The target was a septum formation-related domain-containing protein from Actinomycetospora.

Target sequence: MVFAAGALVGGWRPFSSQPDVYTFGPGGDLPAFTLFDGQCATGTLGAGTAYTDSTNTPCGDPHDVEVVGTGTPLNSSREVSYPGAAAFADYGRAFCAMVVASGQVAESSGGVDKSDLRVAAVVPAQAVFDEPNGTASGSSGGRLVSCVISRSDGQKLTDRFAVI

Starting minibinder sequence: RSWVFYFIKDFLSRWNRSSFFLYLMFDYFDDDDDDDDDDEEIFLEEADAYLEEMKEEYKESGSSDLVEVFEIMLRLAREELEEIRNQ

The predicted pose of the binder on its target:
């Protein structure tokens, strides 16, 4: 999908400067990403936020992002080469589309509809993939793939969307 | 083993654990230290069949977002199969 057209599906916009996939770690779009499933945080993806314990926010308080899905398909214990940014982006998009489409995200929460959310994948940058136990990652390691929702209009969310 | 194998393996384990679990049992004894292209090819061929079946099922139910998901995974599997077969 051309990035502009993809913004019309899954919360993407034709003229948005916001990508649907972000990398974390040195050389990536985000300096750090230590969030887990169900965690909410302040700071937007577009701002290049370093998501650490200091950005964590109770999901009932105003927050910019929520993690609604995670996976570790290329577990750090495996002898696998870095796939490249394009391949990781493809996987991240498919994984997060599955999370959003398969009932793992509530249809509405706190007066906000699922259709008003933007979804983006967060995947490791190569440096973190190659050094998975560094400080840029959380306890899930430097090969984590995450699905992050935010409000399409840039306003804050005040309730949890992840279906636990 | 290739990253495609692991991406698809992880994706399928989340989607249909009973069938994928049985496949994992057959693949488990081959994890000593060598990835065999024949074993990966067999896995990807079986994954392709399953992904295509699921895609058609969601297409009939009108779940276009899920159809797109399975199309991406099918594309990854088929590109890797072509590379394996051309070696």
């Amino acid at each position: 999908m051309v990035f502009a057209a993809g913004a019309l599906v899954g919360g993407w916009r034709p003229f948005s400067s916001q990508p649907d996939v972000y990398t974390f770690g040195p050389g990536g779009d985000l300096p750090a990403f230590t969030l887990f499933d169900g965690q909410c945080a302040t700071g937007t993806l577009g701002a290049g936020t370093a998501y650490t314990d200091s950005t964590n926010t109770p999901c009932g308080d105003p927050h910019d992002v929520e993690v609604v899905g995670t996976g570790t398909p290329l577990n750090s214990s495996r002898e696998v080469s870095y796939p490249g940014a394009a391949a990781f982006a493809d996987y991240g998009r498919a994984f997060c589309a599955m999370v959003v489409a398969s009932g793992q995200v509530a249809e509405s929460s706190g007066g906000v509809d699922k259709s008003d959310l933007r979804v983006a994948a967060v995947v490791p940058a190569q440096a973190v993939f190659d050094e998975p136990n560094g400080t840029a990652s959380g306890s899930s390691g430097g090969r984590l793939v995450s699905c992050v929702i935010s409000r399409s209009d840039g306003q804050k969310l005040t309730d949890r969307f992840a279906v636990i | 083993r290739s990253w495609v194998f692991y991406f698809i393996k992880d994706f399928l384990s989340r989607w249909n654990r009973s069938s994928f679990f049985l496949y994992l049992m057959f693949d488990y004894f081959d994890d000593d230290d060598d990835d065999d292209d024949d074993d990966e090819e067999i896995f990807l061929e079986e994954a392709d069949a399953y992904l295509e079946e699921m895609k058609e099922e969601y297409k009939e139910s009108g779940s276009s977002d899920l159809v797109e998901v399975f199309e991406i995974m099918l594309r990854l599997a088929r590109e890797e199969l072509e590379e394996i077969r051309n070696q």

All structures and changes in binding described here were computed, not measured.

The first step replaced the binder's valine 69 with tryptophan, which was predicted to make the complex less stable. Both side chains lay against Ala94 and Ala97 on a target helix, so the large indole reached no new partner, although binder Phe11 gained contact with Ala94. The site probably had little room for bulk, and valine stayed.

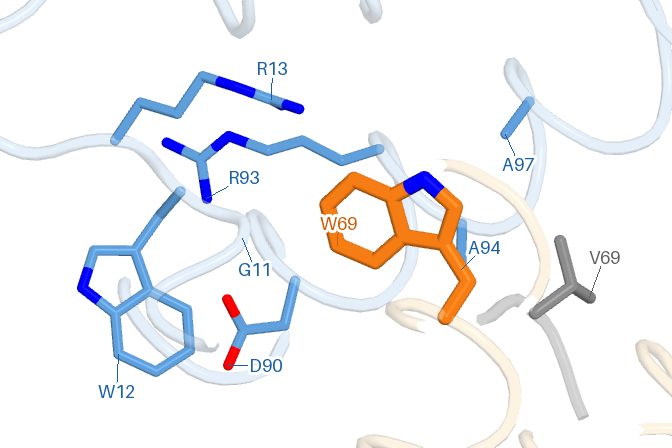
Valine 69 to tryptophan near target Ala94 and Ala97, with the old side chain gray, the new one orange and target residues blue. These views use one predicted model apiece and draw its polar contacts as dashes; the description keeps to bonds found in a majority of the models.

The next step, aspartate 10 to histidine with serine 18 to asparagine, greatly strengthened the predicted interaction. Asp10, in the binder's first helix, had touched target Pro73 and hydrogen-bonded to Tyr91. Histidine kept both interactions and also packed against Gly71, Tyr91 and Phe95, while neighboring Phe11 gained packing and a backbone hydrogen bond with Tyr91.

A ring that can hydrogen-bond plausibly suited these aromatic surroundings better than a carboxylate. Loop residue 18 made no lasting contact in either form, but neither replacement was tried alone. Both were carried forward.

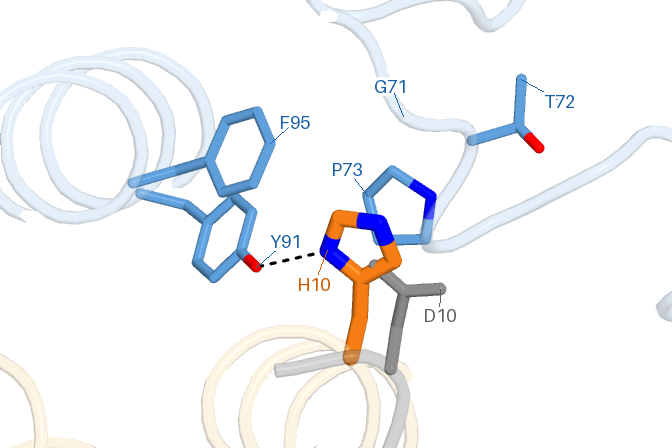
Aspartate 10 to histidine among target Gly71, Pro73, Tyr91 and Phe95.

Relative to the best design so far, a variant with tyrosine 6 to phenylalanine and phenylalanine 11 to leucine was expected to bind worse. Phe6 kept the tyrosine's contacts with target Leu74, Arg78 and Val80. Leu11 added Ala94 and Phe95 to its neighbors but lacked the backbone hydrogen bond to Tyr91, and binder His10 and Met73 stopped packing on that residue. Disturbance around Tyr91 may have been the cost, though the missing hydroxyl at position 6 could also have mattered. Neither replacement was kept.

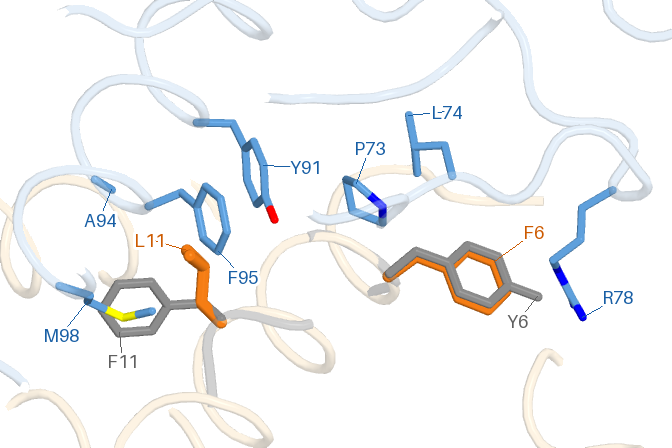
Tyrosine 6 to phenylalanine and phenylalanine 11 to leucine, with target Leu74, Arg78, Tyr91, Phe95 and Met98.

Grafting valine 69 to alanine onto the best design so far improved its modelled grip. The lone methyl group still met target Ala94, while binder Phe11 gained contact with Phe95 and Leu66 with Met98. Together with the tryptophan result, this suggested that a small residue let the surrounding side chains settle against the target helix. Ala69 was retained.

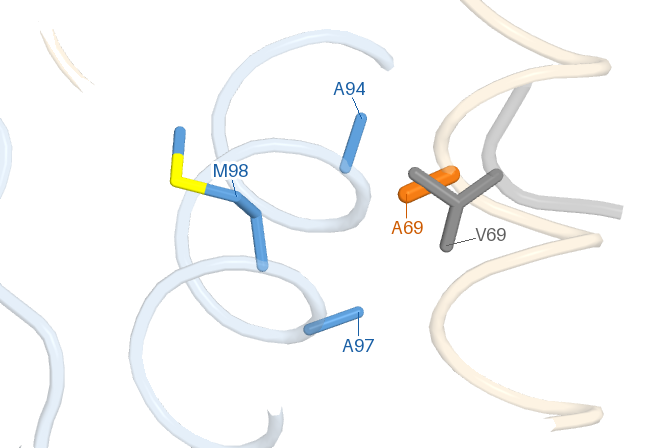
Valine 69 to alanine beside target Ala94, Ala97 and Met98.

The fifth step combined arginine 1 to isoleucine with tyrosine 6 to leucine, and the predicted hold became far looser. Arg1 had only grazed target Val80, whereas Tyr6 had rested on Leu74, Arg78 and Val80. The variant could not be placed reliably on the target, so its contacts offered no explanation. Losing the broad aromatic ring was a plausible but unisolated cause, and both replacements were dropped.

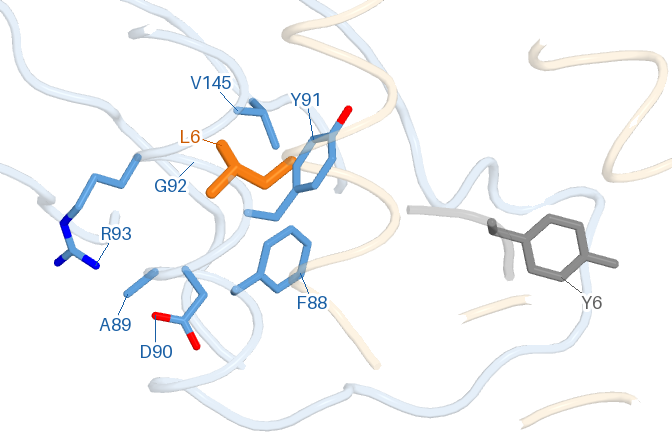
Tyrosine 6 to leucine, with the variant overlaid on the earlier binding arrangement and target Phe88, Asp90, Tyr91 and Arg93 drawn.

With arginine 14 changed to glutamine and aspartate 48 to glutamate, the complex was predicted to be about as stable as before. Gln14 lost the arginine's hydrogen bond to the backbone of target Thr70 but still lay against Phe95 and Met98, suggesting that packing mattered more here than charge. Residue 48, in the binder's third helix, stayed out of the interface. The pair was not adopted.

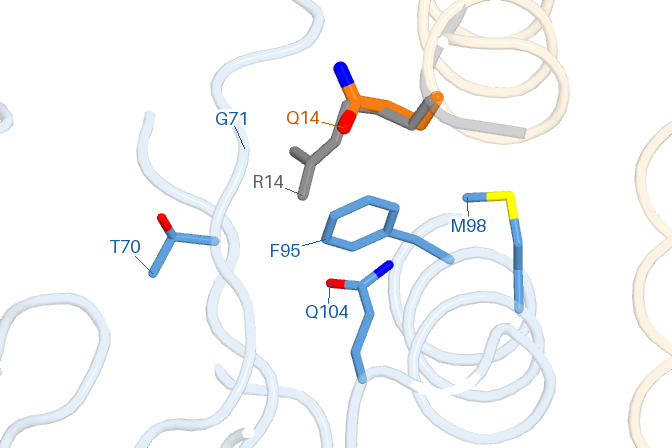
Arginine 14 to glutamine near target Thr70, Phe95 and Met98.

Serine 19 to asparagine left the computed interaction essentially alone. Neither polar side chain at this binder loop position engaged the target consistently. Binder Ile72 lost contact with target Arg93 at no evident cost, and serine stayed.

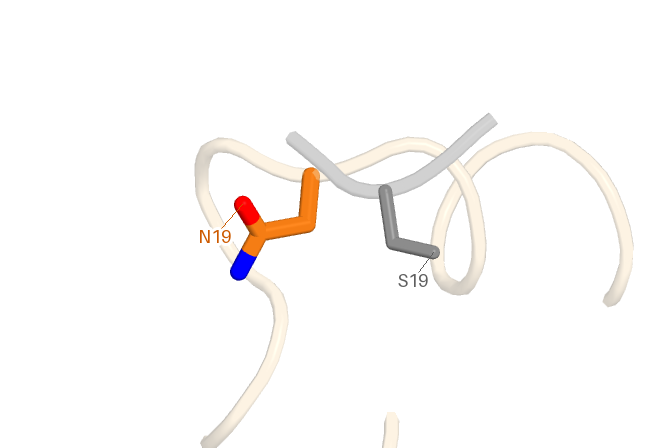
Serine 19 to asparagine, with no target residue close enough to be drawn.

Compared with the best design so far, tryptophan 3 to serine was expected to bind about equally well. The indole had covered target Leu74, Pro83 and Ala87. Serine still touched the first two, and binder Phe7 took up the contact with Ala87, perhaps compensating for the lost bulk. Trp3 remained in place.

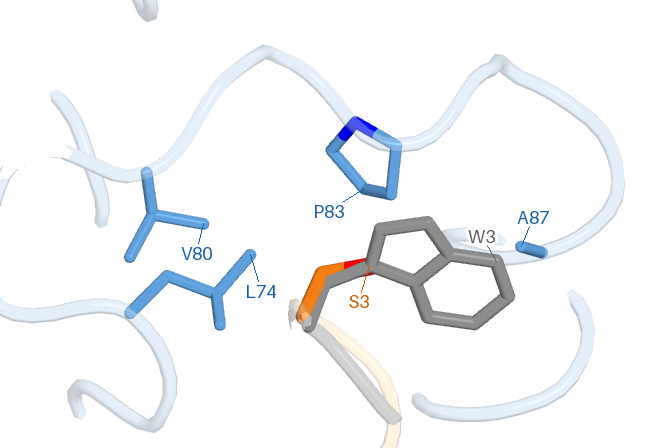
Tryptophan 3 to serine beside target Leu74, Pro83 and Ala87.

Introducing tryptophan 3 to serine together with isoleucine 42 to alanine sharply loosened the predicted grip. The binder shifted, and Ser3 hydrogen-bonded to the target backbone at Pro73, Leu74 and Asn75, while binder Arg14 left Met98 and Ile72 left Arg93. Because the serine alone had been tolerated, the loss pointed to Ala42 or to the combination. Residue 42 made no persistent target contact, so the isoleucine may have supported the binder's own fold. The variant was set aside.

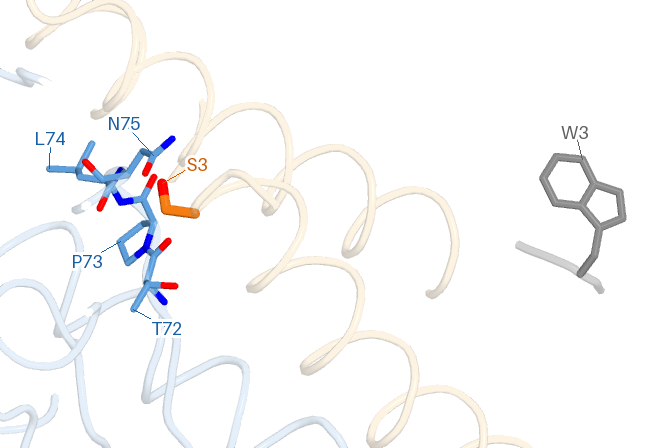
Tryptophan 3 to serine near target Pro73, Leu74 and Asn75, with the old binder overlaid on the new arrangement.

The tenth step was aspartate 65 to lysine, and the modelled hold was neither appreciably tighter nor looser. Both side chains, in the binder's fourth helix, merely brushed target Ala97. A methyl group offers no charge to pair with, which probably explained the indifference to charge reversal. Asp65 was kept.

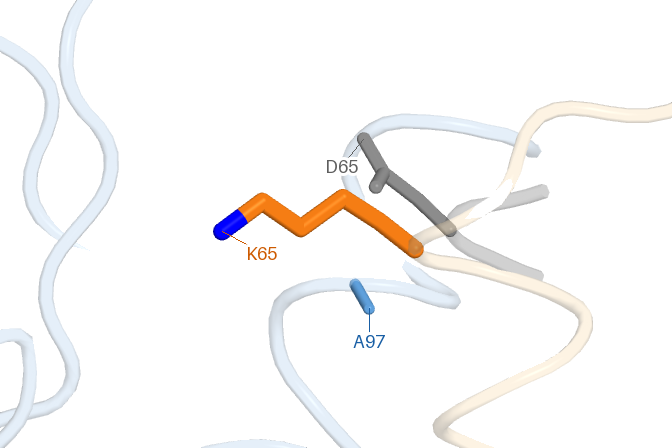
Aspartate 65 to lysine beside target Ala97.

Once the binder acquired glutamate 57 to lysine, the predicted complex was much less stable. Glu57, in the third helix, had made no sustained target contact. Lys57 formed a salt bridge with target Asp90, but with the binder docked differently. The new ion pair apparently did not make up for leaving the earlier arrangement, and the replacement was rejected.

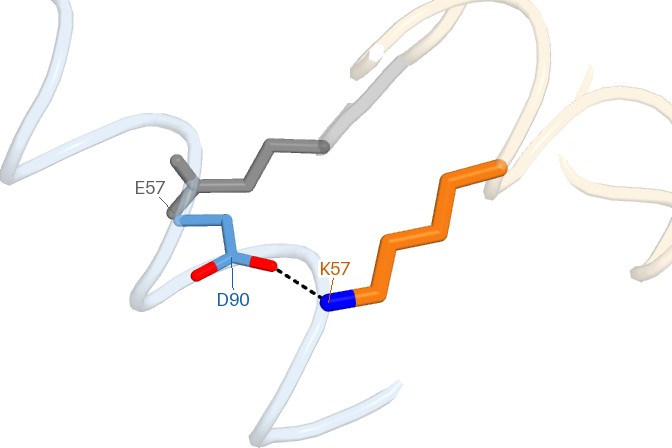
Glutamate 57 to lysine with target Asp90, the old binder overlaid on the new arrangement.

Lysine 9 to arginine made little difference to the predicted interaction. Binder Lys9 had sat near target Arg78, a potentially repulsive pairing, whereas Arg9 had no regular partner. Any repulsion relieved was probably small, and lysine was retained.

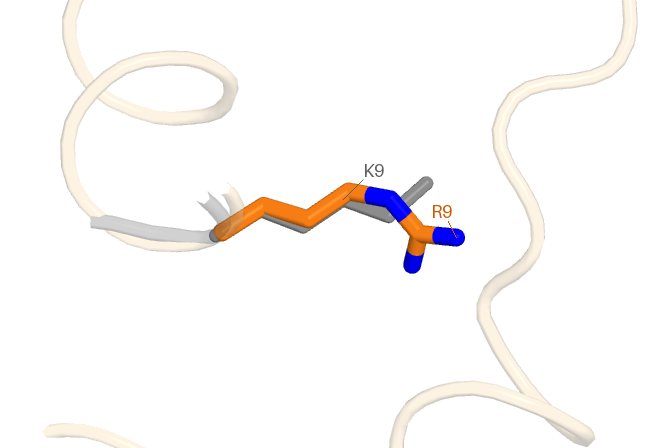
Lysine 9 to arginine, with no target residue near enough to appear.

Against the best design so far, histidine 10 to isoleucine with phenylalanine 11 to tyrosine was predicted to bind far worse. The original pair had both packed on target Tyr91 and Phe95 and hydrogen-bonded to Tyr91. No dependable binding arrangement emerged for the variant. Isoleucine's side chain cannot hydrogen-bond, and tyrosine may have pushed a hydroxyl into nonpolar surroundings, but these effects could not be separated. Both replacements were discarded.

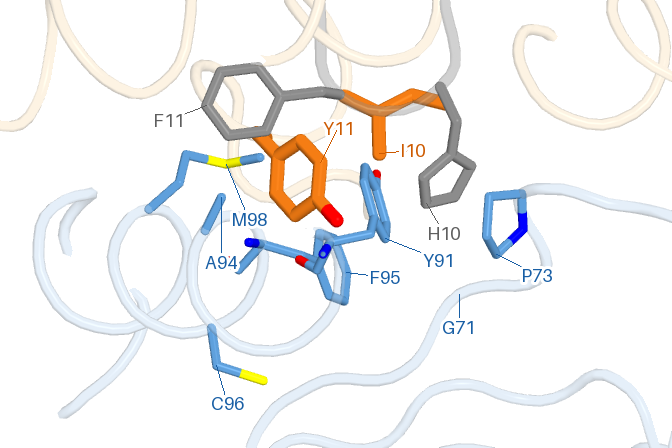
Histidine 10 to isoleucine and phenylalanine 11 to tyrosine, overlaid on the earlier arrangement near target Pro73, Tyr91, Phe95 and Met98.

Adding arginine 14 to glutamine and tryptophan 15 to alanine left the computed grip roughly unchanged. Gln14 again kept target Phe95 and Met98 without the bond to Thr70. Ala15 scarcely reached Met98, on which the indole had rested. Binder Phe11 and Leu66 had also covered that methionine, perhaps making the tryptophan dispensable. The pair was not carried forward.

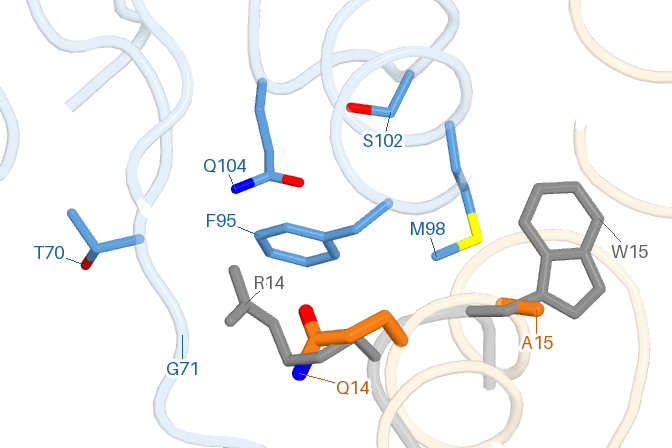
Arginine 14 to glutamine and tryptophan 15 to alanine near target Thr70, Phe95 and Met98.

Another step changed arginine 17 to tyrosine, and the predicted hold stayed much the same. The arginine, in a binder loop, had only skimmed target Ser102, and the tyrosine found no stable contact. The position seemed too peripheral to matter, and Arg17 stayed.

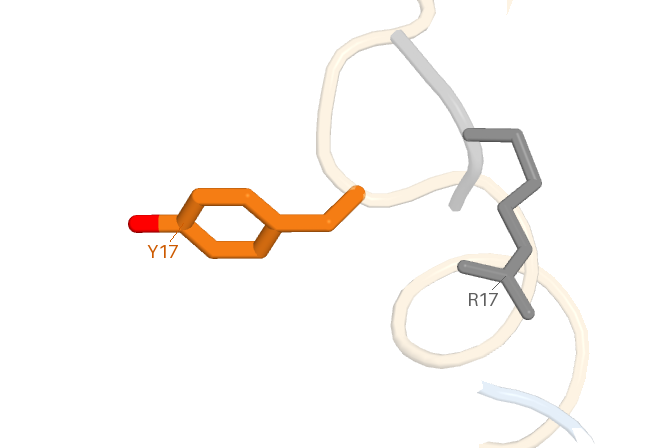
Arginine 17 to tyrosine, with the old binder overlaid on the new arrangement and no target residue within drawing range.

The best design overall came from the fourth step and carried His10, Asn18 and Ala69. It was predicted to bind far better than the starting design, through a confidently modelled interface.

Final sequence: RSWVFYFIKHFLSRWNRNSFFLYLMFDYFDDDDDDDDDDEEIFLEEADAYLEEMKEEYKESGSSDLVEAFEIMLRLAREELEEIRNQ

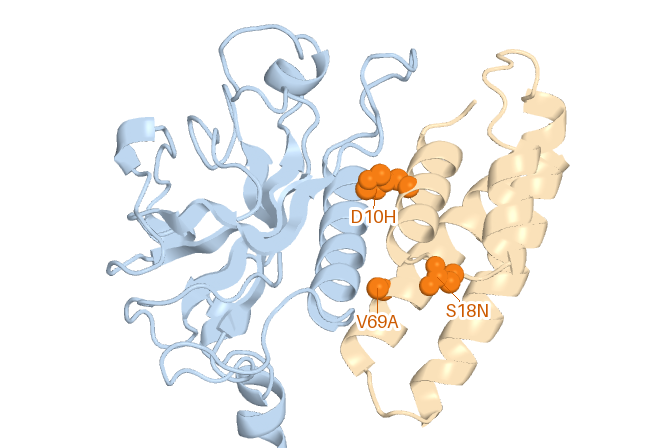
The final complex, with the target pale blue, the binder pale orange and side chains that differ from the start as orange spheres.

The predictions favored a binder that covered the target's helical surface at Tyr91, Ala94, Phe95 and Met98, along with the loop residues around Pro73 and Leu74. In the first helix, this meant a hydrogen-bonding ring such as histidine at position 10, phenylalanine at 11 and tyrosine at 6, although these preferences came from paired replacements. Phe7, never varied, spanned the loop and helix contacts. In the fourth helix, a small side chain was favored at 69, opposite target Ala94, amid nonpolar packing from Leu66, Ile72 and Met73 and a salt bridge from Arg75 to target Asp90.

Binder positions 9, 14, 15, 17, 19, 48 and 65 tolerated the replacements tried, as did position 3 when changed alone. The predictions argued against bulk at 69, against variants lacking the rings at 6, 10 or 11, and against treating residues outside the interface, such as Ile42 and Glu57, as free to change. New polar contacts brought no predicted benefit when they came with a displaced binder.